Side-chain edits in a minibinder against a Lachnospiraceae regulator

The site on this target, a predicted transcriptional regulator from Lachnospiraceae (possibly one domain of it), posed a mixed chemical problem. A binder had to cover aliphatic and aromatic side chains while accommodating the hydroxyl groups, exposed backbone and acidic residues beside them.

Target sequence: MSLQELVIIRLNNIIKKKGITVNEAAKRSHIAPPALKNILYGNEENIGVVTLCKLCQGLEMTVSEFFGDEMFERK

Starting 78-residue minibinder: SAEELMREFEEILDNPSDEALEEFEEKLLRAIRRRSRAEARRVVRNFFAYLVQYFPENDEEKEILKEAVKEIIELVAQ

Predicted structure:
């Protein structure tokens, strides 16, 4: 499973756990709702690192908390 | 030191290259303290995998990246 697929899975899980809509998550992150929907549906060729940082800020977590999860364990 | 690592990252943002980013990533990996090694390694490797594909075009994006890297450097030093 690619790193981008893992990122998409974690984003979906965090949004679900917070109990907010995709539109609300996009608003908090200063990302257009259609752009976030494309990311979560896997329609984005490359998620930019700045976009990921904005998403983390909107979801009230640090990039260390995001990428520190055991799901990202290599191998 | 954390201050030196941030200065190096800021220099990379001013004159970015894949080689500079890869060298900086390796430096962070070598600086990881034992207590947080597995978590810190995941953070460094995965964040920099995304960063290598991206070069900030404006000061706002550079500030966002600097804040994220500062936090990662602090994690590495724990």
């Amino acid at each position: 499973m690619s790193l981008q697929e893992l990122v998409i899975i974690r984003l979906n899980n965090i949004i679900k756990k917070k109990g907010i809509t995709v539109n609300e998550a996009a608003k908090r992150s200063h990302i257009a709702p259609p752009a976030l929907k494309n990311i979560l549906y896997g329609n984005e060729e490359n998620i930019g690192v700045v976009t990921l940082c904005k998403l983390c800020q909107g979801l009230e977590m640090t990039v260390s908390e995001f990428f520190g999860d055991e799901m990202f364990e290599r191998k | 030191s954390a201050e030196e690592l941030m200065r190096e990252f800021e220099e990379i943002l001013d004159n970015p290259s894949d080689e500079a980013l890869e060298e900086f990533e390796e430096k962070l990996l070598r600086a990881i303290r034992r207590r947080s090694r597995a978590e810190a390694r995941r953070v460094v490797r995965n964040f920099f995998a995304y960063l290598v594909q991206y070069f900030p075009e404006n000061d706002e994006e550079k500030e966002i990246l600097k804040e994220a890297v500062k936090e990662i450097i602090e994690l590495v030093a724990q």

All structures and binding changes described here were computed predictions, not measurements. The binder met the target through helices 3 and 4. Each trial was made on the current lead, initially the starting design.

Trial 1. F47I replaced a helix 3 ring that lay against target V49, C53, V63 and F67. Taken on its own, the edit appeared binding-neutral in the prediction and was not kept. Isoleucine lost target C53 but held the rest, suggesting that a smaller hydrophobic group could cover most of this patch.

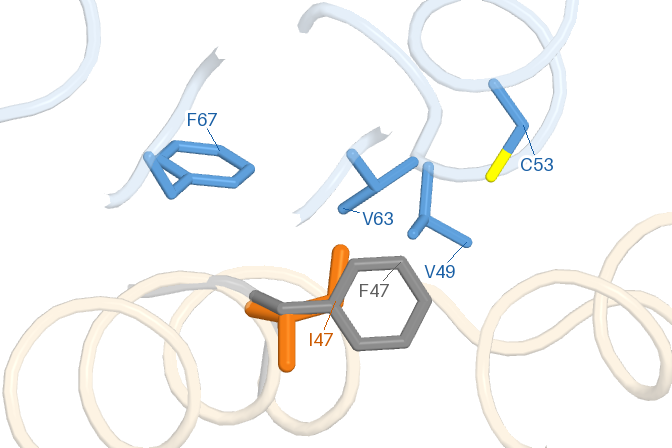
F47I beside target V49, C53, V63 and F67, with the old side chain gray, the new one orange and target residues blue. The close-ups each come from a single predicted structure, whose polar contacts are dashed; a bond that most other predictions lack is treated as absent in the text.

Trial 2. E39R reversed the charge of a helix 3 residue that rested on target G68. Once it was in the sequence, predicted affinity was higher, and the variant became the current lead. Arginine kept that contact and hydrogen-bonded to the backbone of target S64. Both this bond and a positive charge near an acidic surface probably helped.

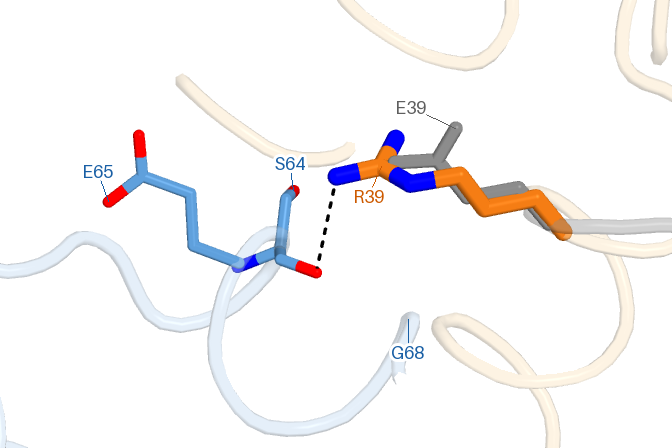
E39R with target S64, E65 and G68.

Trial 3. A38R, Y50L and E71D were combined. In helix 3, A38 had no stable contact and Y50 spanned target L3, V7, I47, V49, L52 and F67; in helix 4, E71 touched target T62 and hydrogen-bonded to S64. Placed in the current lead, the set seemed favorable to predicted binding and was carried forward. Binder R38 reached target E73, L50 gave up target V7 and L52, and D71 kept the hydrogen bonds. Binder L51 also met target V49. Charge complementarity or an easier fit around leucine may have contributed, but no edit was isolated.

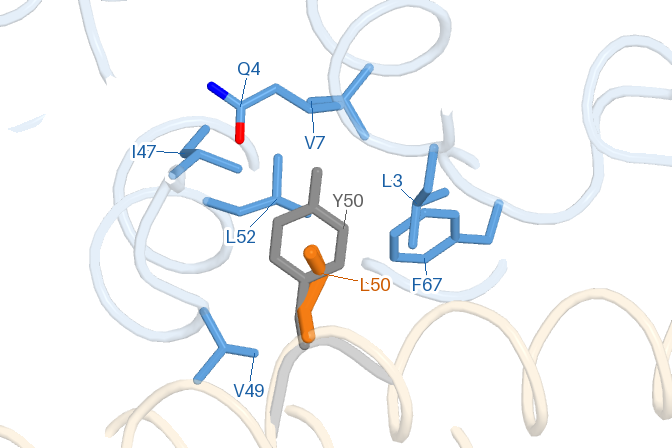
Y50L with target L3, V7, I47, V49, L52 and F67.

Trial 4. N46S, V52I and Y54T altered helix 3 and the following loop. Binder N46 had touched target L3 and F67, V52 had no lasting contact, and Y54 only grazed target G48 and V49. The combination was a predicted gain for binding and became the current lead. Binder T54 settled against target G48 and hydrogen-bonded to the V49 backbone, while S46 kept only target F67 and I52 stayed clear. Binder R38 gained a salt bridge to target E73, and L50 exchanged target L3 and F67 for L52. The new polar bonds were a plausible cause, although credit could not be divided.

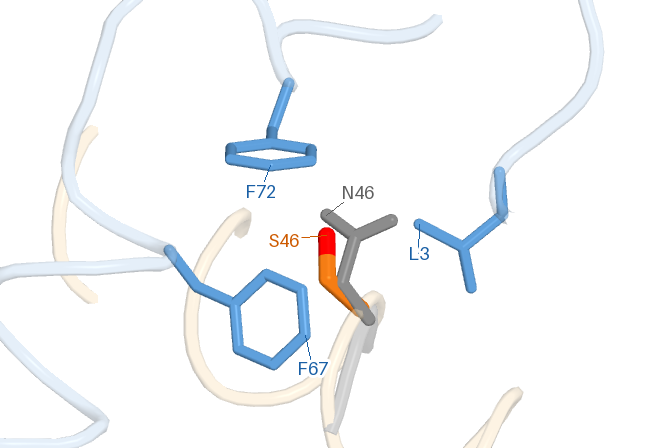
N46S with target L3, F67 and F72.

Trial 5. L50M, L65F and L75A replaced leucines that respectively contacted target V49 and L52, contacted V49 and V50, and brushed S64. With these engineered in, the binder was predicted to be a far looser partner, and the current lead stood. Binder M50 additionally reached target L3, I47 and F67, while F65 and A75 in helix 4 kept their predecessors' neighbors. Binder P56 lost target V50. The longer methionine or bulkier phenylalanine may have disturbed the fit despite the wider contact.

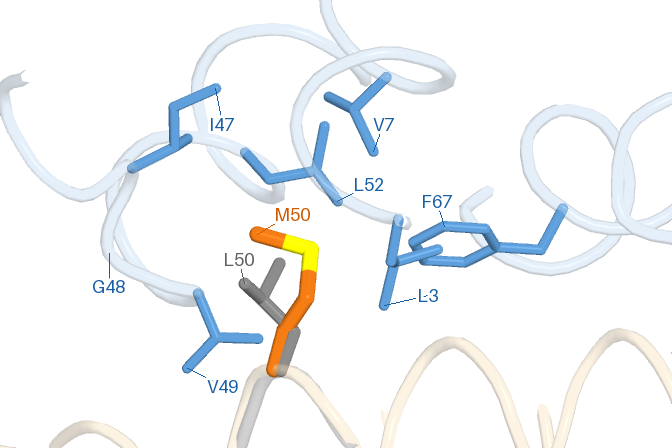
L50M with target L3, I47, V49, L52 and F67.

Trial 6. I12V shortened a helix 1 residue outside the interface. By itself, it appeared neutral for modelled binding and was dropped. Valine likewise made no persistent contact, which probably explained the result.

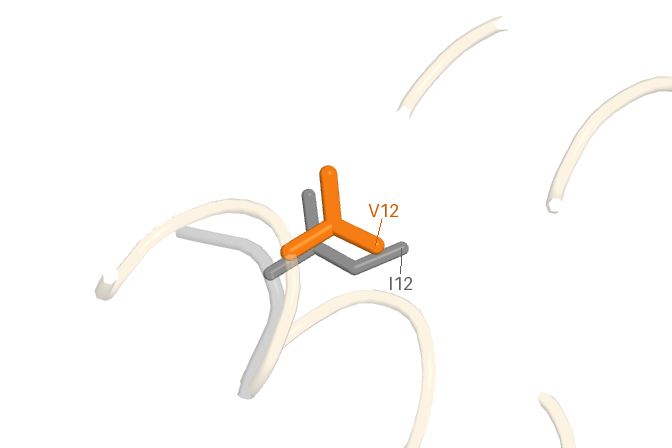
I12V, with no target residue near enough to draw.

Trial 7. K27R and A31S changed noncontacting helix 2 positions, and D71Q changed the residue touching target T62 and bonding to S64. With all three present, expected affinity was essentially unchanged, and none was kept. The helix 2 residues stayed off the target. Binder Q71 retained target T62 but bonded instead to the backbone of V63, which binder I72 also touched. One polar contact may have substituted for another.

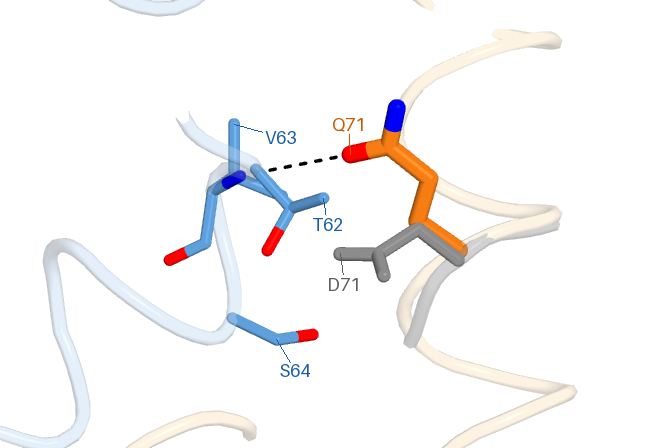
D71Q with target T62, V63 and S64.

Trial 8. I12V, Q53E and V76I were made together; of the original residues, only Q53 in helix 3 approached the target, grazing its N46. In the current lead, the edits seemed inconsequential for predicted binding and were not adopted. Binder E53 brushed target Q4, and the other two remained out of contact. Elsewhere, binder E67 hydrogen-bonded to target Q57 and binder L75 met target S64, without evident benefit.

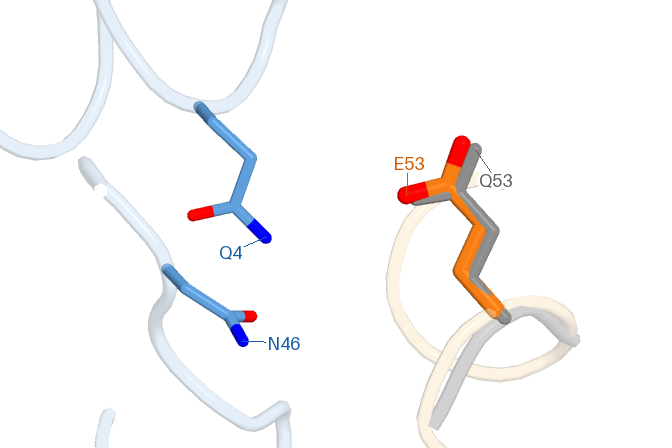
Q53E with target Q4 and N46.

Trial 9. Q53E alone replaced the glutamine that skimmed target N46. The edit was computed to be binding-neutral and was set aside. Glutamate only lightly touched target Q4 and N46, so the position was probably too peripheral for its charge to matter.

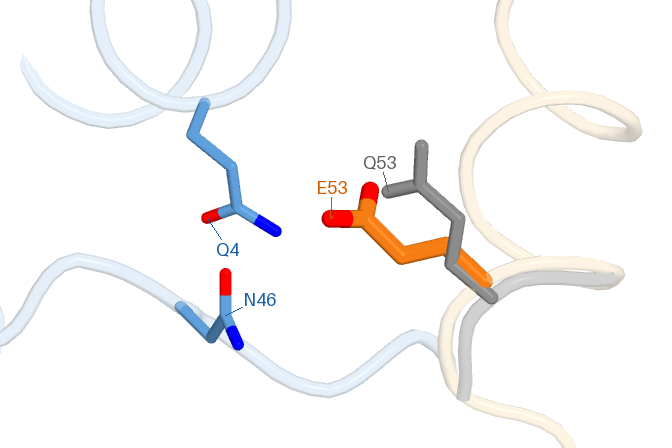
Q53E near target Q4 and N46.

Trial 10. N15E, S17T and R34P altered loop residues lacking stable target contacts. Built into the binder, they were predicted to leave it much the same partner, and they were not retained. The new residues also stayed off the target, and the loops apparently tolerated them.

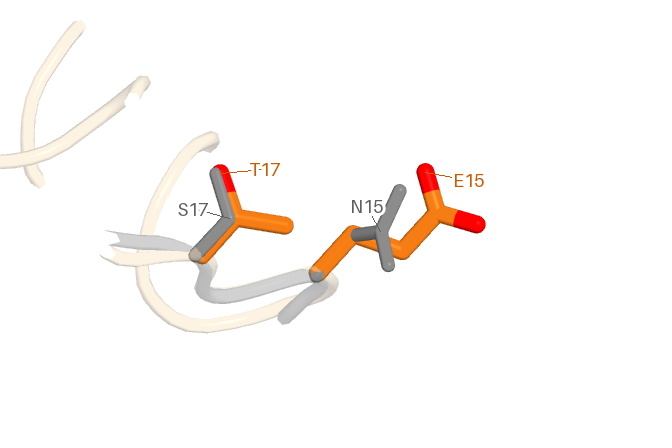
N15E and S17T, with no target residue within drawing range.

Trial 11. R42H, F47I and E61V spanned the interface. Binder R42 had hydrogen-bonded to the backbone of target G68 and D69, lain along D69, E70 and F72, and formed a salt bridge with E73. Binder F47 covered the patch around target V63, and E61 in helix 4 touched target V50. Taken together, the edits appeared to disfavor predicted binding strongly and were rejected. The complex could not be modelled reliably, so the new contacts were unknown. Because F47I alone had been tolerated, suspicion fell on the shorter, mostly uncharged histidine, although E61V or a combined effect remained possible.

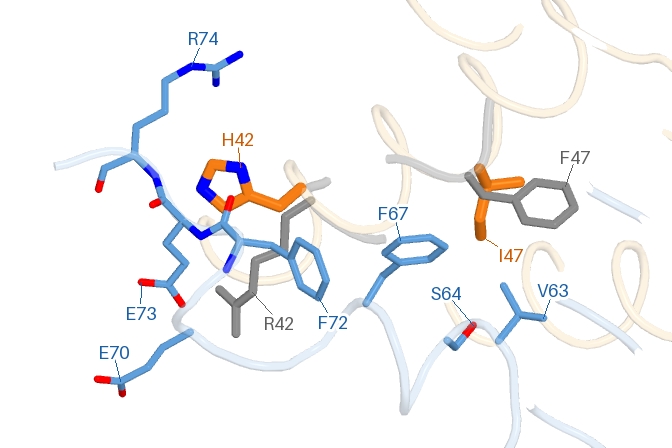
R42H and F47I with target V63, F67, E70, F72 and E73.

Trial 12. S46N and L50Y restored starting residues, alongside E61D. Binder S46 had touched target F67, L50 target V49 and L52, and E61 target V50. Once these edits were in place, predicted affinity was lower, and the current lead was retained. Binder N46 and Y50 hydrogen-bonded to the backbones of target F72 and I47, respectively, the tyrosine regained its broad footprint, and D61 kept target V50. These richer contacts did not explain the decline.

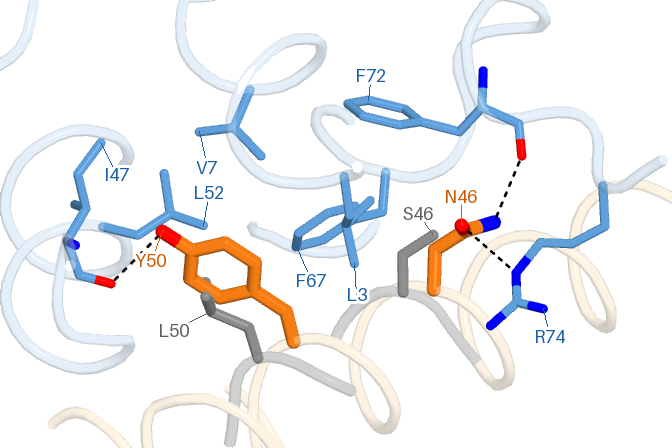
L50Y and S46N with target L3, V7, I47, L52, F67 and F72.

Trial 13. V43A, S46N and D71M changed residues that respectively contacted target S64 and F67, F67 alone, and T62 and S64. Introduced into the current lead, they seemed to matter little to computed binding and were not kept. Binder A43 held the same neighbors, and N46 added target L3, F72 and a hydrogen bond to the F67 backbone. Binder M71 lost the bonds to target S64, while binder R45 approached the like-charged target R74. Gains and losses may have cancelled.

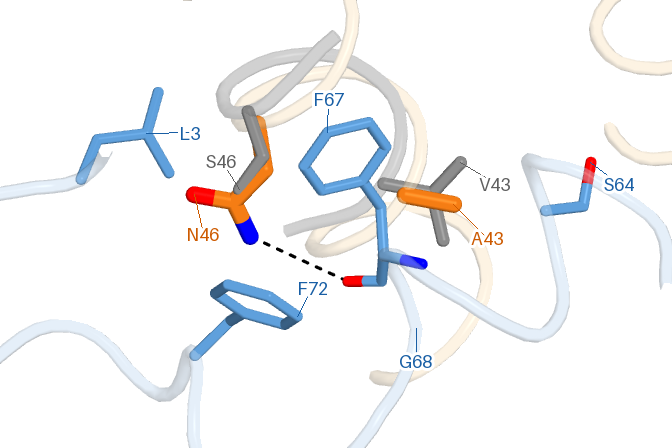
S46N and V43A with target L3, S64, F67 and F72.

Trial 14. L50I, D71N and L75F replaced the leucine against target V49 and L52, the aspartate bonded to target S64, and the leucine grazing that serine. The set was binding-neutral in the model and was not adopted. Binder I50 touched target L3, V49 and F67, N71 preserved the hydrogen bonds, and F75 rested on target S64. Similar size and chemistry at positions 50 and 71 probably made the exchange tolerable.

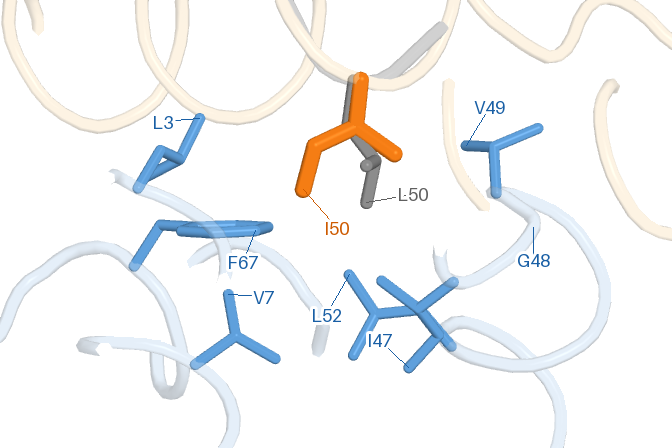
L50I with target L3, V49, L52 and F67.

Trial 15. D14L removed a charge from a helix 1 position with no lasting target contact. With this edit, the target was expected to find the binder a comparable partner, and the current lead stayed. Leucine also lay outside the interface, presumably leaving nothing for it to cover.

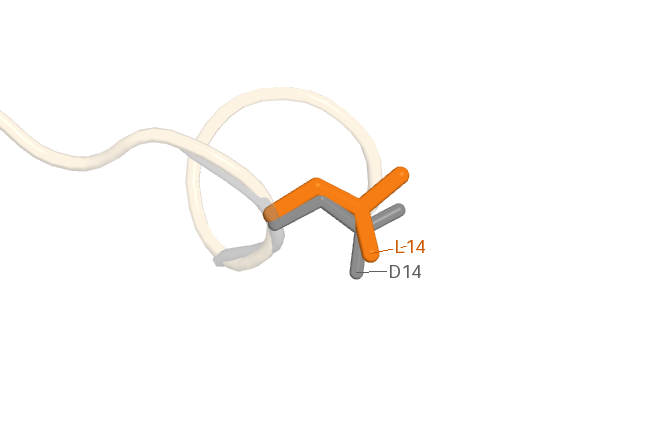
D14L, with no target residue close enough to show.

Trial 16. R38L, R39I and L75E were combined. Binder R38 had paired with target E73, R39 had touched target G68 and bonded to the S64 backbone, and L75 had brushed that serine. As a group, the edits appeared to disfavor modelled binding greatly and were discarded. Binder L38 lost contact and I39 scarcely reached target G68. Binder E75 hydrogen-bonded to target S64, but D71 lost its hold on target T62 and S64. Removing positive charges and adding a negative one beside an acidic surface was the likely cost, consistent with trial 2.

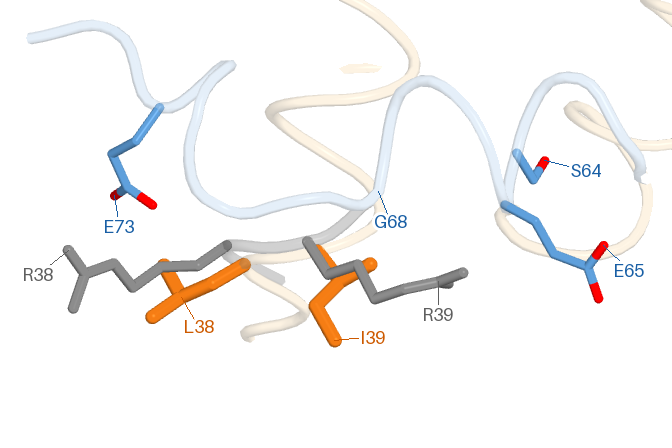
R39I and R38L with target S64, E65, G68 and E73.

Trial 17. E22R reversed a charge on helix 2, away from the interface. Once it was included, predicted affinity was about the same, and it was not kept. Arginine found no target partner, suggesting that added positive charge helped only near the site.

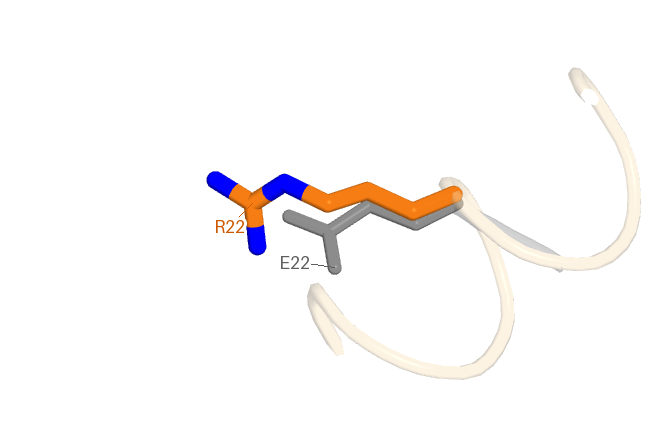
E22R, with no target residue near enough to appear.

The best design was the one from trial 4, which carried A38R, E39R, N46S, Y50L, V52I, Y54T and E71D and was predicted to bind far better than the start.

Final sequence: SAEELMREFEEILDNPSDEALEEFEEKLLRAIRRRSRRRARRVVRSFFALLIQTFPENDEEKEILKEAVKDIIELVAQ

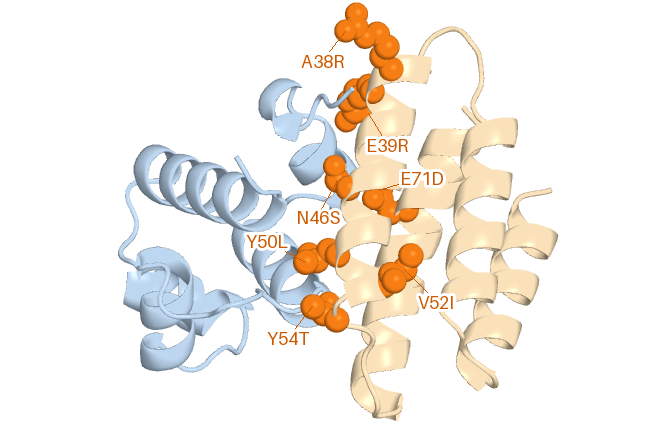
The final complex, with the target pale blue, the binder pale orange and side chains that differ from the start as orange spheres.

Overall, the predictions favored a hydrophobic center with polar anchors at its edges. Arginines at binder positions 38, 39 and 42 engaged target E73 and the backbone of S64, G68 and D69, although only E39R was shown to help on its own. Binder V43, F47, L50, L51, I64 and L65 covered the surface around target V49, V50, V63 and F67. Position 47 accepted isoleucine, and designs fared best with leucine or isoleucine at 50. At the edges, binder T54 bonded to the target V49 backbone and D71 to target S64, though position 71 tolerated uncharged replacements in combination with other edits.

The predictions disfavored sets that removed the interface arginines, or that placed methionine or tyrosine at binder position 50, with the caveat that each included other edits. They gave no reward for the edits away from the interface, and additional contacts did not reliably mean tighter predicted binding.